Engineer: The target is Transcriptional regulatory protein, C terminal, from Actinomycetota.

Target sequence: MQHVGPLAIDRRTRQVHLAGDAVALTPKEFDLLAYLPTDAGAVYSRQQILDEVWDPHFFGPTKTLDAHIAALRRKLGDTAWIATVRGVGFRLVDPTAETPTSPAADRPGAVPR

Starting minibinder: GNYSYYNEGYFILEGAEVLAKDKELLELLKEEEENGMPITLTPFIDEEEKALGLMITVPEIVYEKVKEKLKKYAKENGLKFFELQ

Predicted starting complex, target first:
């Protein structure tokens, strides 16, 4: 069983719990969610995800992946669980993890440039 | 649920104002729902097409019935229809 904060992923039973509550996923939604934390904190490109979760011969447009990401975000109750890394891909993130406050560090309108 | 998966299929509708049609679509598909096996609509952004979409998740036992309803609905409402794996 793997934990990402309150998220528990059991690949043997194909069960997912969030803070102890069962999360009902389709088979593909489970495969996708279980793939993202394969290497903890890693970012996976859309093509890597499609190749590994669907099939290297799968012709489906990237909308298949985008729709499943949206479904996972909805079912996990917080869109922050799955971060989009612009130009790179997706990463599973524990949004409940403690984060140091860094005011204006990445805010474009608050820093002269 | 009791097990984190069961057999389902996916459809997508894309087009103008598609996200405003979620209640109408749920009502259209209501008679096809089986107890414990809901039909769900999930909004998303199709980044390749720069379009708004709804993904419809459907239990296998009503897949063909829902497919025909959605194809008709898409044609009548000027929406694109896609079948996903």
């Amino acid at each position: 069983m793997q934990h990402v904060g309150p998220l528990a992923i059991d690949r043997r039973t194909r069960q997912v719990h969030l803070a102890g509550d069962a999360v009902a996923l389709t088979p593909k939604e489970f495969d996708l969610l279980a793939y993202l934390p394969t290497d903890a904190g890693a970012v996976y490109s859309r093509q890597q995800i499609l190749d590994e979760v669907w099939d290297p011969h799968f012709f489906g447009p990237t909308k298949t992946l985008d729709a499943h990401i949206a479904a996972l975000r909805r079912k996990l109750g917080d869109t922050a669980w799955i971060a989009t890394v612009r130009g790179v891909g997706f990463r599973l993130v524990d949004p409940t993890a403690e984060t140091p406050t860094s005011p204006a560090a990445d805010r474009p309108g608050a820093v002269p440039r | 649920g009791n097990y984190s998966y069961y057999n389902e299929g996916y459809f997508i509708l894309e087009g103008a104002e598609v996200l405003a049609k979620d209640k109408e679509l749920l009502e259209l598909l209501k008679e096809e729902e089986e107890n414990g096996m809901p039909i769900t609509l999930t909004p998303f952004i199709d980044e390749e097409e720069k379009a708004l979409g709804l993904m419809i998740t459907v239990p296998e036992i009503v897949y063909e019935k829902v497919k025909e309803k959605l194809k008709k609905y898409a044609k009548e409402n000027g929406l694109k229809f896609f079948e996903l794996q």

Analyst: All structures and outcomes here are computed predictions, untested by experiment.

Engineer: Does Ser4→Asp in the binder improve on the starting design?

Analyst: No, predicted binding is on a par, so the start remains the incumbent. This loop serine has no steady target contact, and aspartate only grazes the target's Pro27.

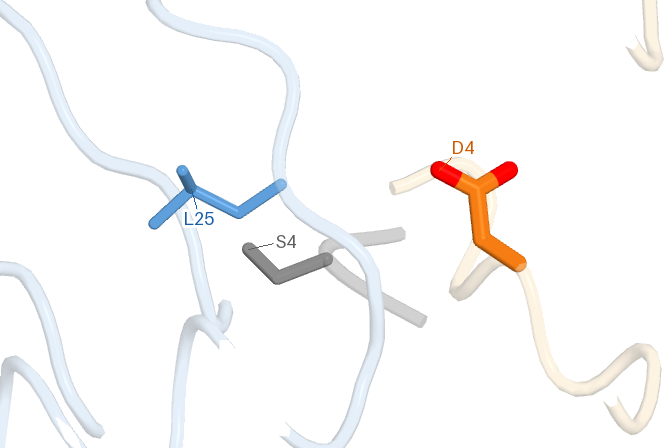
Ser4→Asp near target Leu25, with the old binder laid onto the new pose, the old side chain gray, the new one orange and the target's residues blue. These views use one predicted model apiece and draw its polar contacts as dashes; a bond that most other predictions lack is treated as absent in the text.

Engineer: Does Met55→Asp + Gln85→Ile cost us any binding?

Analyst: Yes, the predicted loss is large, and the incumbent stays. Met55, on the binder's third strand, rests against the target's helical Ala67 and His68, while Gln85 just brushes target Phe58. The variant has no reliable pose. Burying a charge at position 55 is a plausible cause, but the trial doesn't separate the changes.

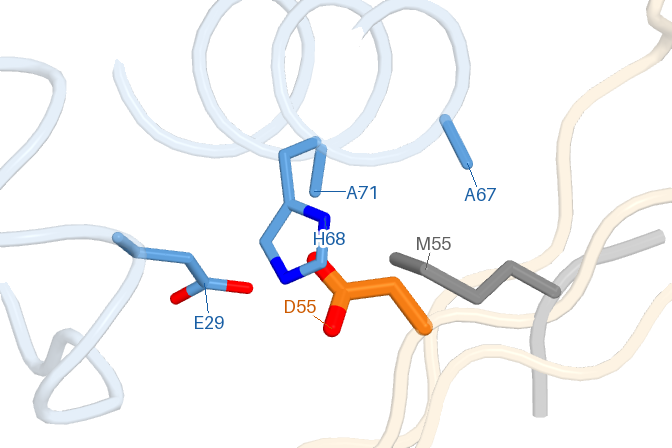
Met55→Asp, laid onto the earlier design's pose, with target Glu29, Ala67, His68 and Ala71.

Engineer: How does Thr40→Glu bind compared with the incumbent?

Analyst: Far more tightly, by prediction, and it becomes the incumbent. Threonine on the second strand makes no lasting contact, whereas the longer, negative glutamate forms a salt bridge with target Lys75. That apparently outweighs having the target's negative Glu29 nearby. Elsewhere, binder Glu47 gains packing against target Asp66, and binder Glu14 loses its packing and salt bridge with target Lys63.

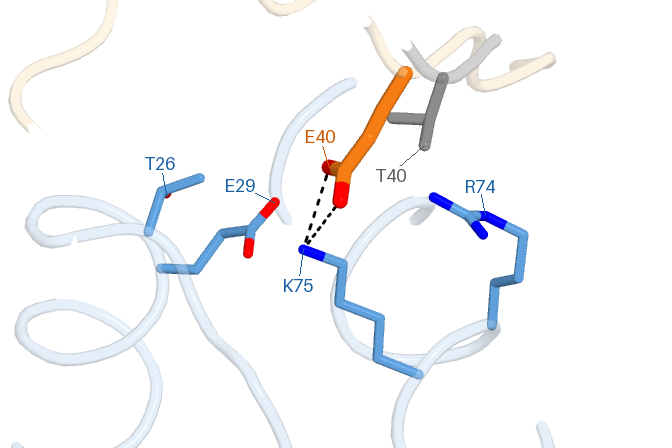
Thr40→Glu with target Thr26, Glu29, Arg74 and Lys75.

Engineer: Does Met55→Leu improve binding?

Analyst: No, predicted binding falls sharply, so methionine stays. Leucine keeps target Ala67 but trades His68 for Ala71, and binder Glu8 comes off target Pro27. Being hydrophobic seems insufficient here: methionine's flexible, unbranched chain may be what reaches the histidine.

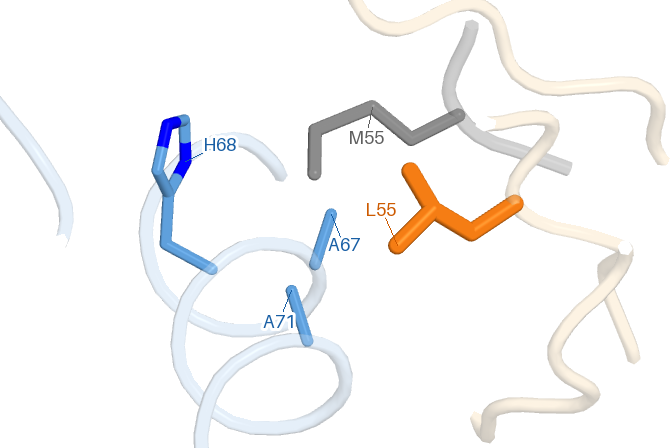
Met55→Leu with target Ala67, His68 and Ala71.

Engineer: Is there a cost to Ile61→Glu?

Analyst: No, modelled binding holds, and the incumbent is unchanged. Neither residue at this loop position steadily touches the target, which probably explains why the added charge matters so little.

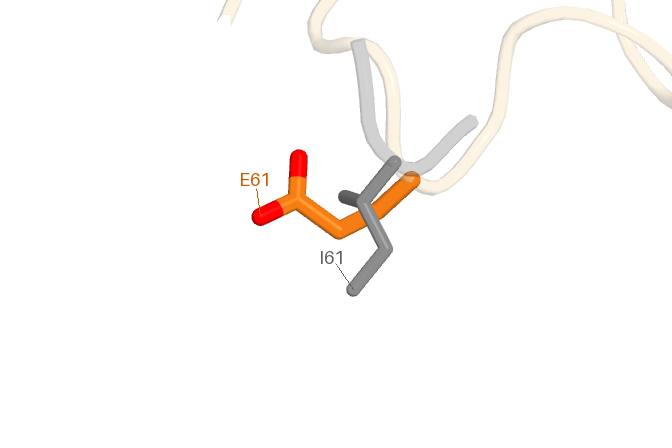
Ile61→Glu, with no target residue close enough to draw.

Engineer: Describe how Ile12→Ala compares with the incumbent.

Analyst: It is predicted to bind more tightly and is carried forward. Isoleucine on the first strand lies against target Lys63. Alanine gives up that contact, but binder Glu14 and Leu84 both gain packing on the same lysine. The smaller side chain may let the lysine settle among these other partners.

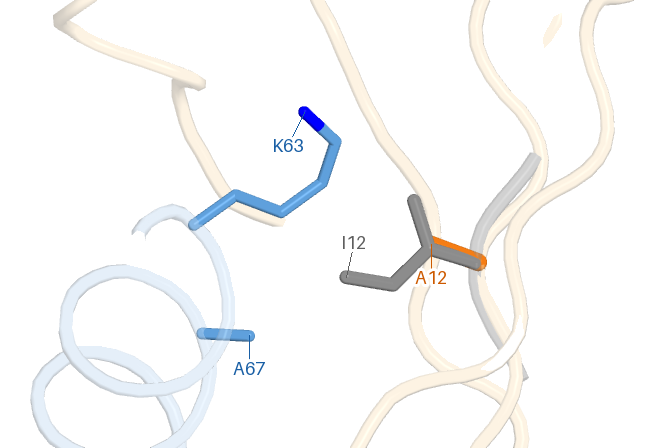
Ile12→Ala with target Lys63 and Ala67.

Engineer: Is binding better with Phe44→Trp?

Analyst: No, computed binding declines, and we keep phenylalanine. From the second strand it touches target Lys63, Asp66 and Ala67. Tryptophan loses the aspartate contact, and binder Glu14 and Asp46 stop packing against the lysine. The larger ring may disturb the local fit, even though binder Asp46 no longer sits near the like charge of target Asp66.

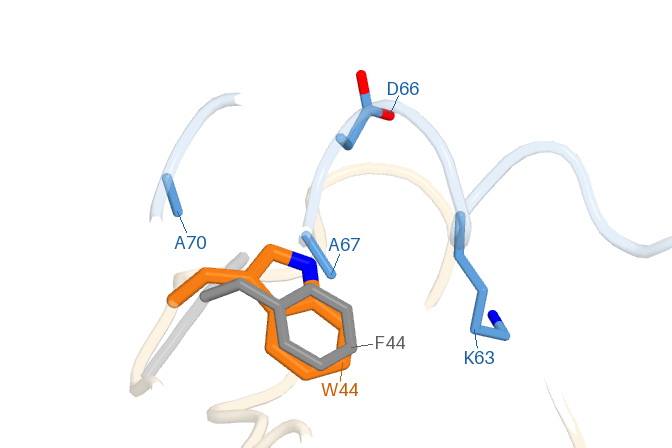
Phe44→Trp with target Lys63, Asp66, Ala67 and Ala70.

Engineer: Do we lose anything with Glu40→Trp + Phe44→His?

Analyst: Yes, a great deal of predicted binding, so neither is kept. The pair removes the charge that pairs with target Lys75 and puts a smaller, more polar ring where phenylalanine meets the target helix. With no dependable pose, the blame can't be divided.

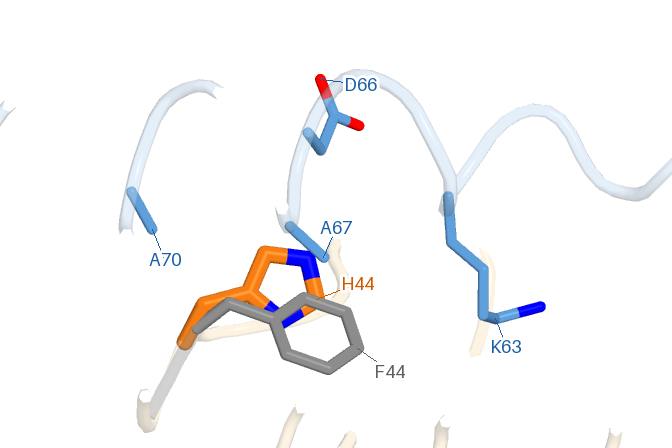
Phe44→His with target Lys63, Asp66, Ala67 and Ala70.

Engineer: How does Glu40→Tyr compare?

Analyst: It is expected to bind far more weakly, so glutamate stays. Tyrosine loses the salt bridge to target Lys75 and finds no steady replacement. The pose shifts, and target Asp66 loses its packing with binder Phe44 and its backbone hydrogen bond with binder Glu47. This suggests the salt bridge helps position the whole binder.

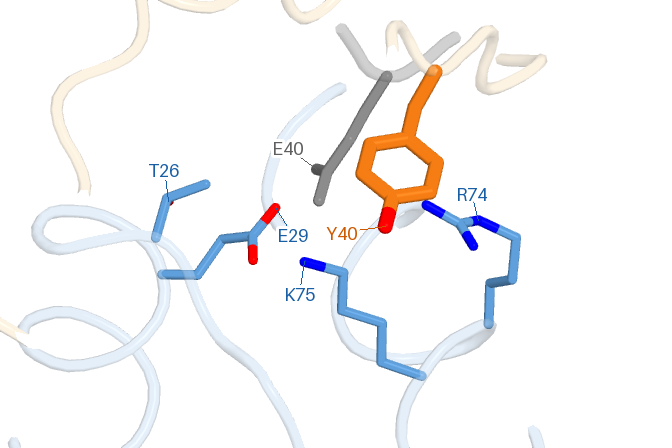
Glu40→Tyr with target Thr26, Glu29, Arg74 and Lys75.

Engineer: Does Tyr6→Phe improve binding?

Analyst: No, the prediction is about level, and tyrosine remains. Either ring in this loop only skims target Pro27, so the hydroxyl appears to contribute little.

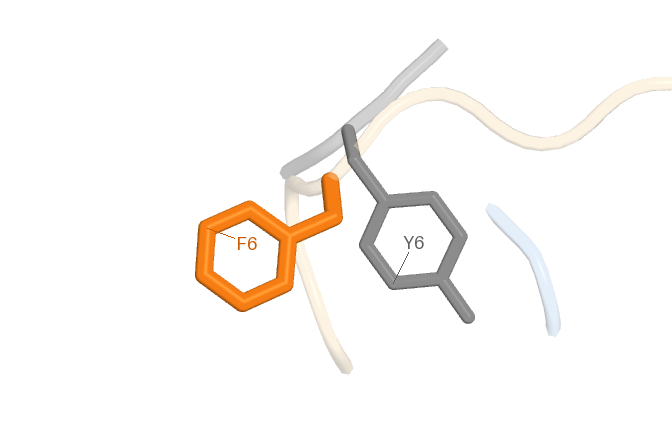
Tyr6→Phe, with no target residue near enough to be shown.

Engineer: Does Glu14→Tyr cost us anything?

Analyst: Yes, predicted binding drops, and the incumbent stands. In the incumbent, this first-strand glutamate both packs against target Lys63 and forms a salt bridge with it. Tyrosine preserves only the packing, so the charge pairing probably matters.

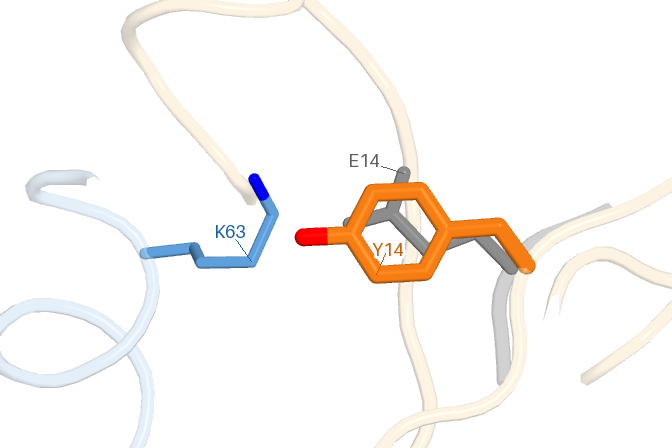
Glu14→Tyr with target Lys63.

Engineer: Describe how the Phe82→Tyr variant binds.

Analyst: About as the incumbent does, by prediction, so it isn't adopted. Both rings lean on target Lys63 from the fourth strand, and the hydroxyl adds no new contact.

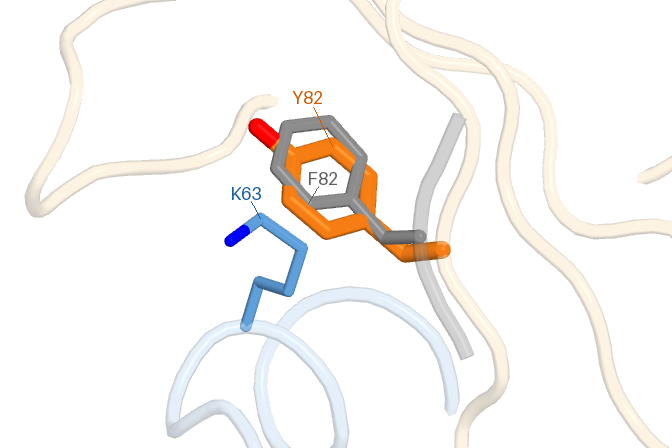
Phe82→Tyr with target Lys63.

Engineer: Is Gln85→Asn an improvement?

Analyst: No, computed binding is comparable, and glutamine stays. In the incumbent, this terminal residue makes a backbone hydrogen bond with target Trp54 and lies against target Phe58. The shorter asparagine holds neither, and the contacts don't explain why that goes unpenalized.

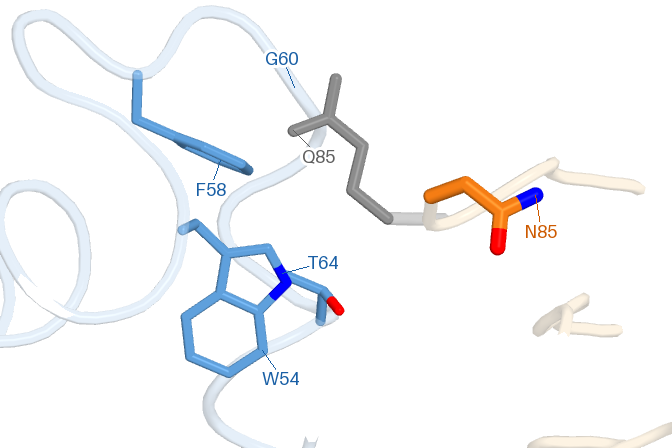
Gln85→Asn with target Trp54, Phe58, Gly60 and Thr64.

Engineer: Is there a penalty for Tyr5→Phe + Glu47→Tyr?

Analyst: Yes, modelled binding weakens, and both loop changes are dropped. Position 5 has no steady target contact either way. Glu47 packs against target Asp66 and makes a backbone hydrogen bond with it, whereas tyrosine hardly reaches it. That points toward position 47, though neither change is isolated.

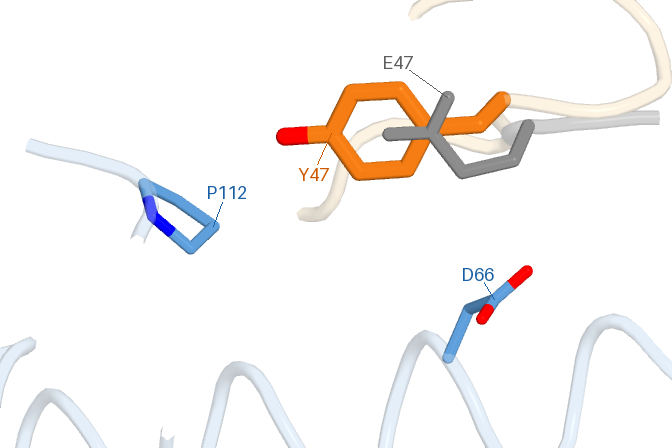
Glu47→Tyr with target Asp66 and Pro112.

Engineer: How does Glu48→Met fare against the incumbent?

Analyst: Its predicted binding is much the same, so the incumbent stays. The loop glutamate hydrogen-bonds to target Thr62, while methionine merely brushes that residue and target Asp66. The hydrogen bond seems dispensable.

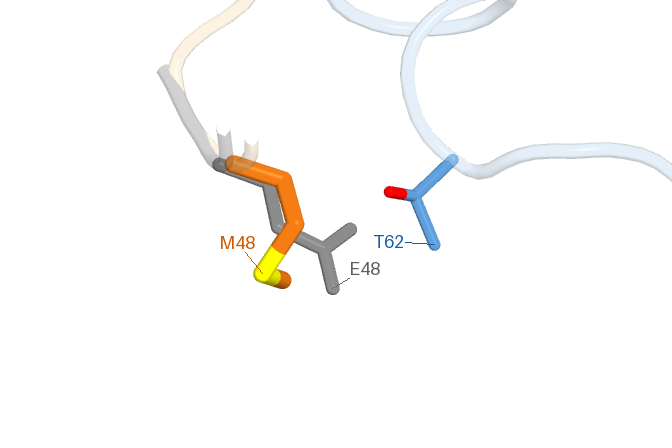
Glu48→Met with target Thr62.

Engineer: Does Glu8→Gln improve binding?

Analyst: Yes, predicted binding improves, making this the incumbent. Glutamate on the first strand contacts target Thr26 and Pro27. Glutamine keeps only the threonine, while binder Tyr3 gains packing against target Leu25. Removing the charge at similar size may help the binder's N-terminal loop settle against this target loop.

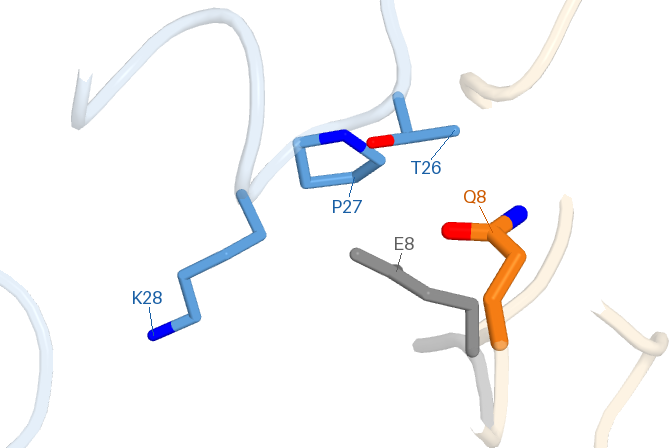
Glu8→Gln with target Thr26, Pro27 and Lys28.

Engineer: Does Gly1→Ser + Gln8→Phe cost any binding?

Analyst: No, it gains binding in the prediction, and both changes are kept. Phenylalanine covers target Pro27 as well as Thr26. Serine lightly touches target Ala24, where glycine has no steady contact, and binder Gln85 adds a backbone hydrogen bond with target Thr64. Aromatic rings often sit well against proline, but the credit can't be assigned to either change alone.

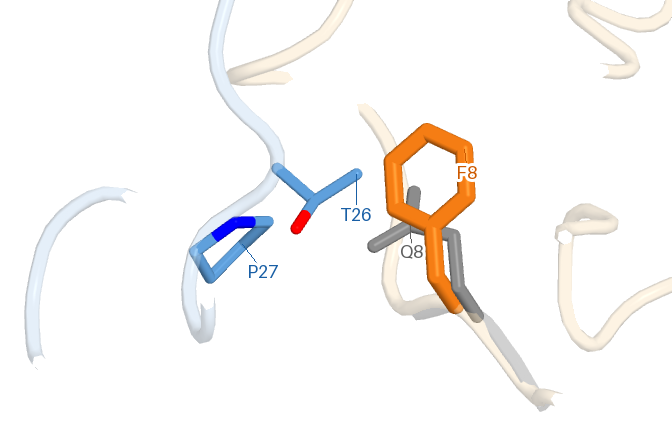
Gln8→Phe with target Thr26 and Pro27.

Engineer: Which design is best overall?

Analyst: The one carrying Gly1→Ser + Glu8→Phe + Ile12→Ala + Thr40→Glu. It is predicted to bind far better than the start, with a confidently modelled interface.

Its sequence: SNYSYYNFGYFALEGAEVLAKDKELLELLKEEEENGMPIELTPFIDEEEKALGLMITVPEIVYEKVKEKLKKYAKENGLKFFELQ

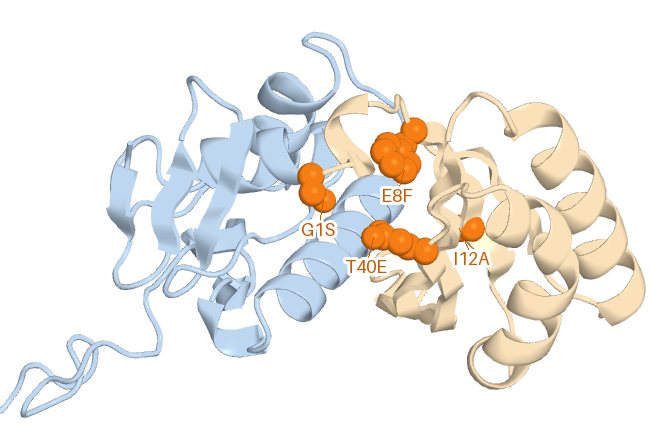
The whole final complex, with the target pale blue, the binder pale orange and side chains that differ from the start as orange spheres.

Engineer: What does this target want from a binder?

Analyst: The predictions favor strands that fit closely against its helices. Binder Met55 covers target Ala67 and His68, and binder Phe44 covers target Asp66 and Ala67. Binder Tyr10, Thr42 and Leu84 add packing, though no trial varies them.

They also favor acidic partners for the target's lysines: binder Glu40 for Lys75, and binder Asp46 for Lys63. Glutamate beats tyrosine at binder position 14, although it isn't among the final design's steady contacts. Near target Lys63, a small alanine suits binder position 12, and either phenylalanine or tyrosine serves at 82. Facing target Thr26 and Pro27, binder position 8 does better uncharged, with phenylalanine alongside Ser1 the best combination tried.

In the binder, the predictions argue against leucine at 55, tryptophan at 44, and tyrosine at 40 or 14. Less certainly, since the evidence comes from paired changes, they also disfavor aspartate at 55 and tyrosine at 47.